# Tuning a minibinder against a bacterial deacetylase

The target is N-acetyl-alpha-D-glucosaminyl L-malate deacetylase 1, a bacterial enzyme. Its site for our 63-residue, three-helix minibinder consists mainly of two helical stretches and their neighbouring loops.

Target sequence: MKTGKNILIIAPHPDDEVLGCGGVMAKYAGNGNKVFVLIMTRGTPKLYGHERIENVRREAKAAQRIIGVEETRFLDFPAPELDTVSLAEMARAIEKILKELQINILFLPHNGDIHNDHKVVFNAAMVAARPINNYTVKEIYCFETLSETEWAHPFSNDVFIPNFFVDISDFFQTKIEAMKCFKSQLRDYPSSRSLEALEALSRFRGSTVGYHYAEAFMIIRIIE

Starting binder: SNSRELMAKIEAVELFNRLADVLEELDTPEADYLIEKLDQMNIQELIRFFREHPEYQAYVDAN

Backbone model:
Amino acid sequence: MKTGKNILIIAPHPDDEVLGCGGVMAKYAGNGNKVFVLIMTRGTPKLYGHERIENVRREAKAAQRIIGVEETRFLDFPAPELDTVSLAEMARAIEKILKELQINILFLPHNGDIHNDHKVVFNAAMVAARPINNYTVKEIYCFETLSETEWAHPFSNDVFIPNFFVDISDFFQTKIEAMKCFKSQLRDYPSSRSLEALEALSRFRGSTVGYHYAEAFMIIRIIE
Amino acid sequence: SNSRELMAKIEAVELFNRLADVLEELDTPEADYLIEKLDQMNIQELIRFFREHPEYQAYVDAN
């Protein structure tokens, strides 16, 4: 199991990091690692009220505290309009954070996710994490996000095909309690944004590898 | 033991959120300073702070 690492989860929007990585974040934070979260966007006032925008950031901080996140960084790129932002500008902002935090391991949203902001964040982060100069990122994974990944276009390049599984059986309750902090984002079953759907996914991924609960990822690149 | 640790985290986060709501209603520089100070703490610092300052739970319960 990973120890002594600086680990960053990049989330396009608040709650993406807990939906995809809540268990692995809690597990790694409890095992001598520093876990960081970067939230790329702020909701635009035209589409969201100012009170709603600040409330979801408070919900995210509460959830991340329960998980044991070392530090949360917020950028203010416009959601859901990341396609209007220069890729180079986003990549430079991410690169600065990768260097400041000396990140070893990077978790990204899946490139095939239906929401364009997930695609843009993936592409910007891959530019930022290029193995050039005095780079520190040696491992890059993609996470799945309920209500984004399962609605991906049915094309081979967009399909989430996991090949890295993390046993979260001892951390599943922590993930659920963290997700409960997002009162504004949770929906009732049968929504994919329900606690029941999240448990169902975690149990399914666990059962495919002989665990009670797992989180699943795609390995993008490992350098050793 | 992991259950007790998780419960302590939940309790600290809930206390902070309730305290922040009360302090935001006051809208004073002193209240704003306290919110900002606590917002910069990680979870272990926050747990320790509330253990050292049990008066905040009583304050929140009264408001």

Every structure and binding change described here comes from computation, not from laboratory measurement.

Initially, the binder's first helix lays Leu6, Lys9, Ile10 and Val13 across the site. Binder residues 38, 39, 41 and 43 gather around the target's Arg65. Each mutant is made from the best design so far, the incumbent, and its mutations carry forward only if it outranks that design.

## The first helix and its surroundings

Does arginine in place of the binder's Glu5 make a better binder?

Prediction: No, it is about the same. Neither side chain keeps a steady hold on the target, which may be why reversing the charge matters little in this design.

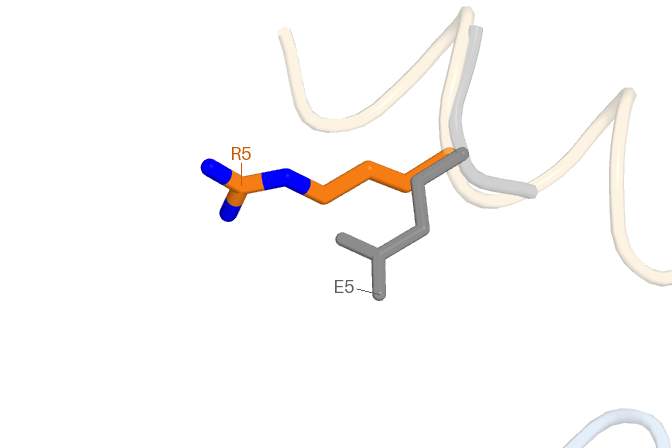
Arginine in place of binder Glu5, with the old side chain gray and the new one orange; target residues, blue in close-ups, are too distant to appear here. Dashes in these pictures mark polar contacts in a single prediction; the discussion ignores those that don't recur across predictions.

Is serine in place of the binder's Ala31 a gain-of-affinity mutation?

Prediction: No, affinity is essentially unchanged. This second-helix position has no stable target contact, and the added hydroxyl finds none.

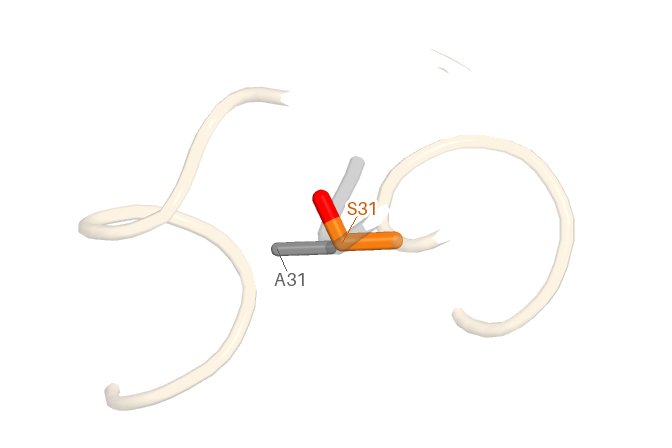
Serine in place of binder Ala31, with no target residue near enough to draw.

How does predicted affinity change with asparagine in place of the binder's Lys9?

Prediction: It rises, and this mutant becomes the incumbent. Lysine rests against the target's Ile66. Asparagine keeps that contact and adds a hydrogen bond to the Ile66 backbone, suggesting that a short amide suits this spot better than a long, flexible cation. Elsewhere, the binder's Asn42 gains packing and a hydrogen bond with the target's Glu70, which may also contribute.

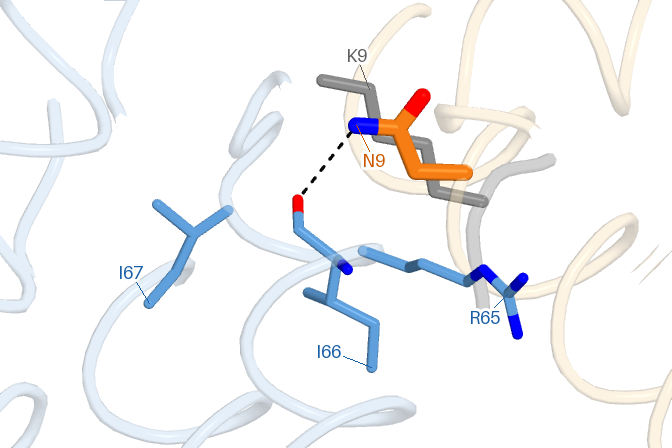
Asparagine in place of binder Lys9, beside target Arg65, Ile66 and Ile67.

## Around the target's Arg65, Ile66 and Glu177

What do lysine in place of the binder's Asn42 and glutamine in place of its Ile43 do to binding?

Prediction: They weaken it greatly, and the binder can no longer be placed with confidence. In the incumbent, loop residue Asn42 hydrogen-bonds to target Glu70, while Ile43, on the third helix, leans on target Arg65. Lysine might seem a natural partner for glutamate, but the pair removes both an existing bonding group and a nonpolar contact surface. Either mutation could be responsible.

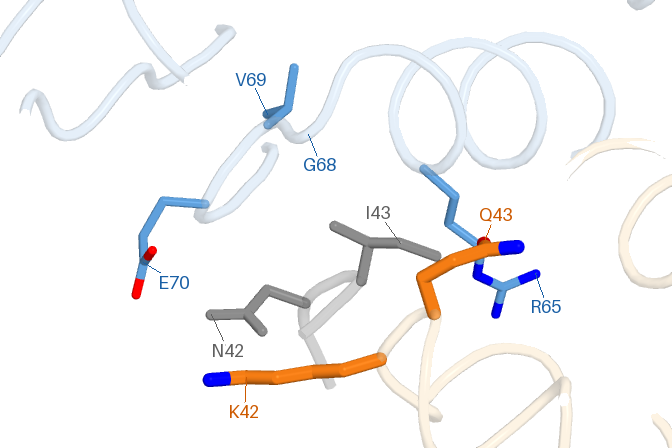
Lysine and glutamine in place of binder Asn42 and Ile43, with target Arg65, Gly68, Val69 and Glu70.

Does asparagine in place of the binder's Ile10 improve the design?

Prediction: No, it makes a far worse binder, with no reliable bound arrangement. Ile10 reaches from the first helix to the target's Ile66 and Glu177. A polar amide probably cannot replace its hydrocarbon surface against Ile66 and the carbon stem of the glutamate.

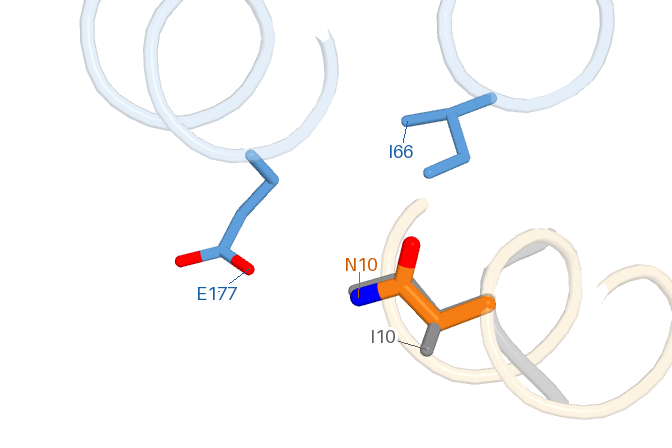
Asparagine in place of binder Ile10, with target Ile66 and Glu177.

Is asparagine in place of the binder's Leu6 a gain-of-affinity mutation?

Prediction: No, affinity drops sharply, and the binder's placement becomes uncertain. Leu6, one turn from Ile10, nestles against the target's Gln173, Thr174 and Glu177. Although these neighbours are polar, their carbon atoms seem to offer a surface that suits leucine.

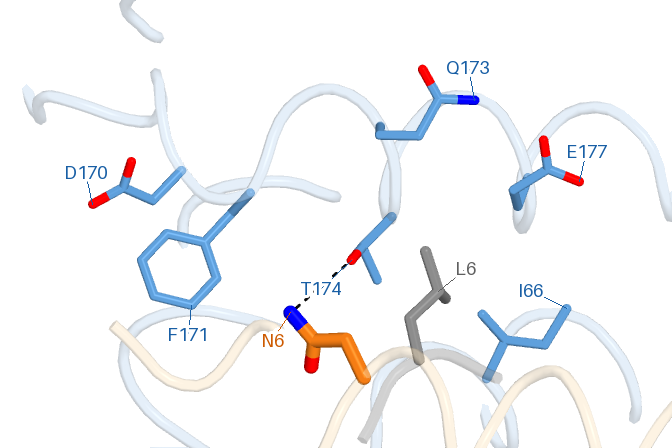
Asparagine in place of binder Leu6, among target residues including Gln173, Thr174 and Glu177.

How does predicted affinity respond to aspartate in place of the binder's Glu14?

Prediction: It holds steady. The mutation shortens a first-helix side chain while preserving its charge, and neither version consistently reaches the target.

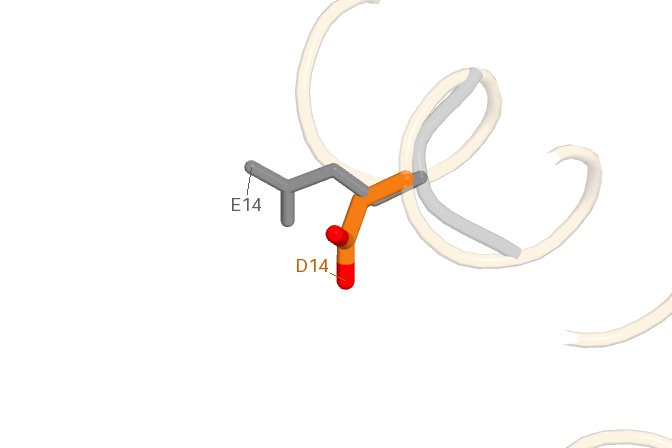
Aspartate in place of binder Glu14, with no target residue within drawing range.

What does valine in place of the binder's Ile43 do to binding?

Prediction: It strengthens binding, so Val43 joins the incumbent. Both residues sit against the target's Arg65, and the contacts alone do not explain the gain. Valine remains branched and nonpolar but is one carbon smaller, so it may fit more comfortably beside the arginine.

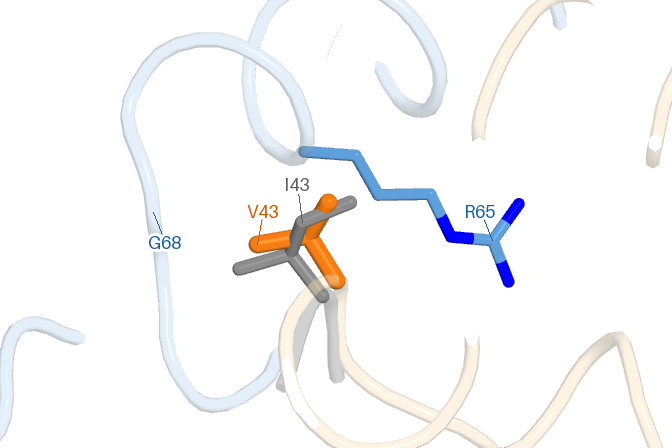
Valine in place of binder Ile43, with target Arg65 and Gly68.

## Along the first and second helices

Does serine in place of the binder's Ala31 make this updated incumbent a better binder?

Prediction: No, it again makes little difference. With Asn9 and Val43 present, neither alanine nor serine engages the target from this part of the second helix.

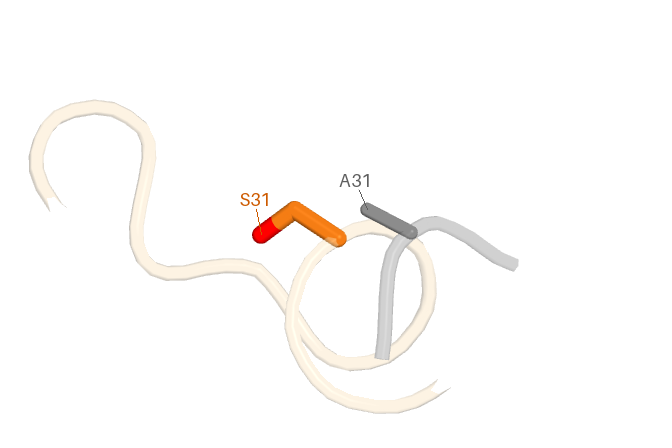
Serine in place of binder Ala31, with no target residue close enough to show.

Is lysine in place of the binder's Leu38 a gain-of-affinity mutation?

Prediction: No, affinity falls steeply, and no dependable docking emerges. Leu38, on the second helix, hydrogen-bonds through its backbone to the target's Arg65. Lysine has the same backbone, so the effect is probably indirect: a charged side chain may disturb the binder's own packing, which positions that bond.

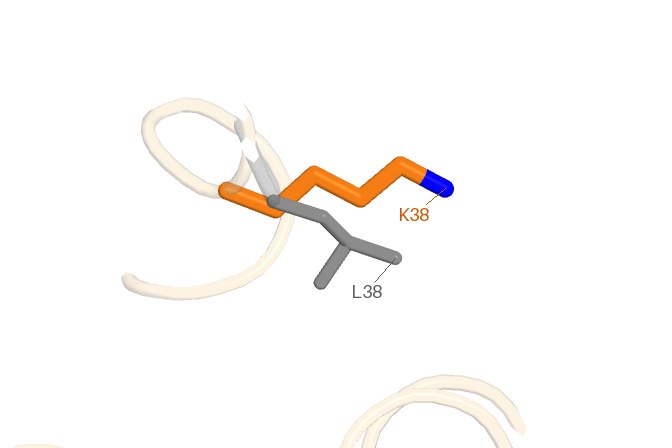
Lysine in place of binder Leu38, with no target residue near enough to draw.

How does predicted affinity change with glutamine in place of the binder's Leu6?

Prediction: It falls a long way. Leucine's fit against target Gln173, Thr174 and Glu177 gives way to an uncertain pose. Glutamine is longer than asparagine yet also fares badly, suggesting that this position needs nonpolar character more than reach.

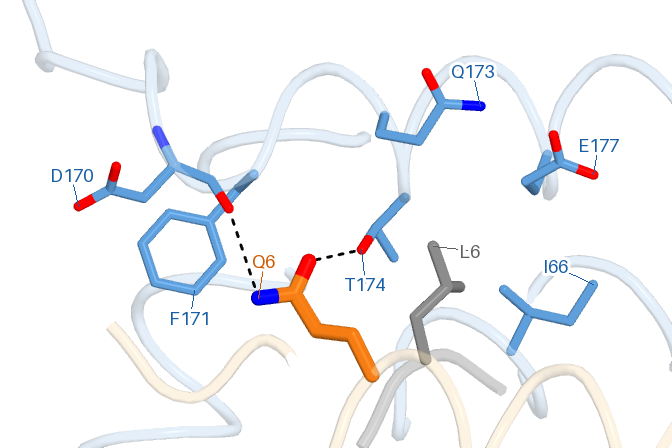
Glutamine in place of binder Leu6, among target residues including Gln173, Thr174 and Glu177.

What does glutamate in place of the binder's Leu26 do to binding?

Prediction: Nothing notable. This first-helix leucine has no lasting target contact, nor does its replacement, which may explain why it is more expendable than Leu6.

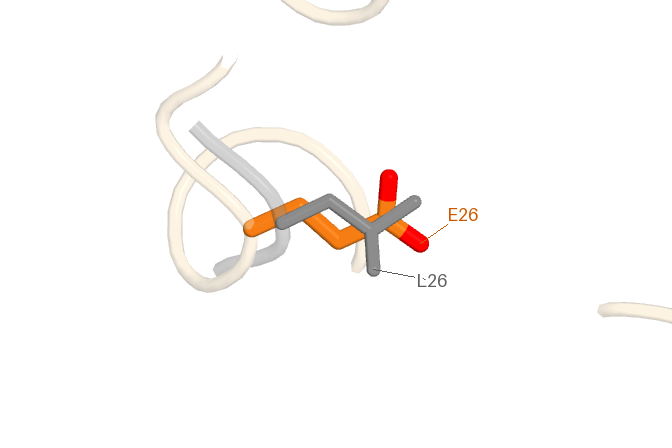
Glutamate in place of binder Leu26, with no target residue within drawing range.

## The rim of the site and the third helix

Do leucine in place of the binder's Asn2 and methionine in place of its Val43 make a better binder?

Prediction: No, a much worse one, whose position on the target is unresolved. In the incumbent, Asn2, at the start of the first helix, hydrogen-bonds to the backbone of target Asp170 and lies against Phe171. Leucine's side chain cannot make that bond, and methionine may crowd target Arg65 where valine fits. The two effects cannot be separated here.

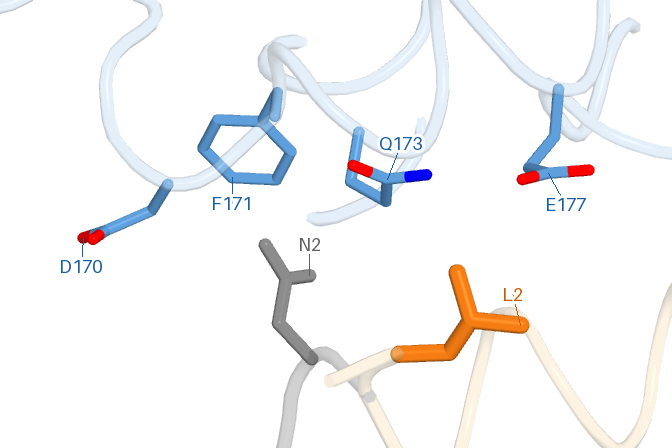
Leucine in place of binder Asn2, laid onto the incumbent's pose, with target Asp170, Phe171, Gln173 and Glu177.

Is arginine in place of the binder's Glu5 a gain-of-affinity mutation in the present incumbent?

Prediction: Yes, affinity improves, and Arg5 is kept. Glutamate has no steady partner on the target, while arginine just grazes target Gly30. Binder Asn42 shifts its hydrogen bond to the backbone of target Glu70, and binder Asn2 loses its bond to target Asp170. These mixed changes offer no clear explanation. The same mutation is neutral in the starting design, so its value may depend on Asn9, Val43 or both.

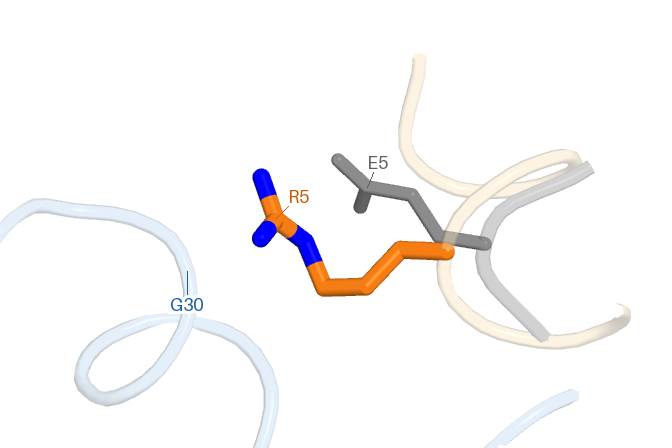
Arginine in place of binder Glu5, with target Gly30.

How does predicted affinity change with valine in place of the binder's Ala20 and arginine in place of its Gln44?

Prediction: It rises, and both mutations enter the incumbent. Position 20, on the first helix, makes no stable target contact either way. On the third helix, Arg44 forms a salt bridge with the target's Glu70, where glutamine has no regular contact. That charge pairing is the likelier cause, although neither mutation is tested alone.

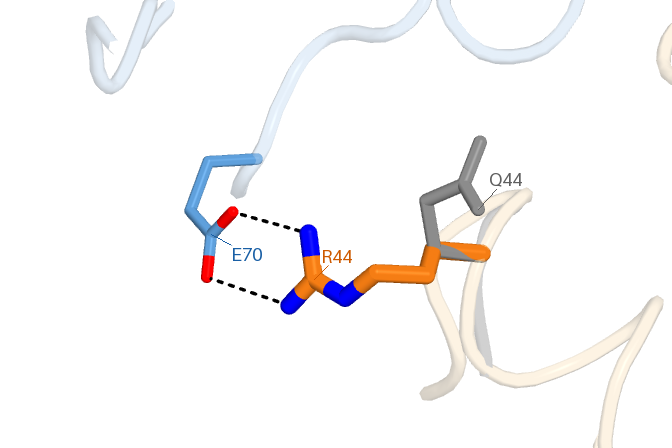
Arginine in place of binder Gln44, with target Glu70.

What does arginine in place of the binder's Tyr33 do to binding?

Prediction: Binding stays about level. Neither residue holds on to the target from this second-helix position, so the added charge apparently has nothing to gain.

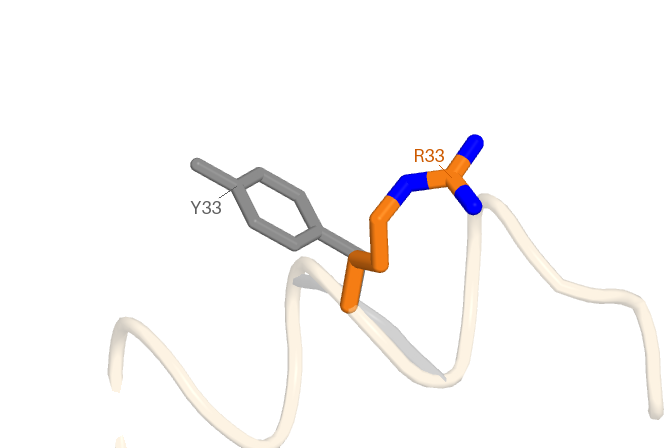
Arginine in place of binder Tyr33, with no target residue close enough to show.

## The whole interface

The best design carries Arg5, Asn9, Val20, Val43 and Arg44. It is predicted to bind far better than the starting design, with a confidently modelled interface.

Final binder: SNSRRLMANIEAVELFNRLVDVLEELDTPEADYLIEKLDQMNVRELIRFFREHPEYQAYVDAN

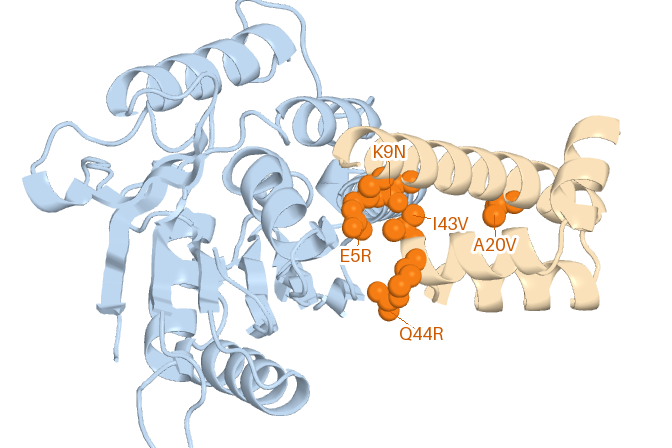
The final complex, with the target pale blue, the binder pale orange and the side chains that differ from the start as orange spheres.

Along the binder's first helix, the predictions favor nonpolar side chains at positions 6 and 10, facing the target's Gln173, Thr174, Glu177 and Ile66. They also favor a short amide at position 9 that can bond to the Ile66 backbone. Arginine at position 5 helps only in the later design.

The target's Arg65 is the hub of the modelled interface. Binder Val13, Phe16, Val43 and Leu46 surround it with nonpolar surface, while the backbones of Leu38, Asp39 and Met41 supply hydrogen bonds. Compact valine is preferred to isoleucine at position 43. Nearby, target Glu70 pairs with binder Asn42 and Arg44, suggesting a place for an amide and a positive charge.

The predictions argue against polar amides at binder positions 6 and 10, lysine at 38, and the pairs Lys42 with Gln43 and Leu2 with Met43. The single mutations tried at 14, 26, 31 and 33, all outside the contact surface, offer no predicted gain.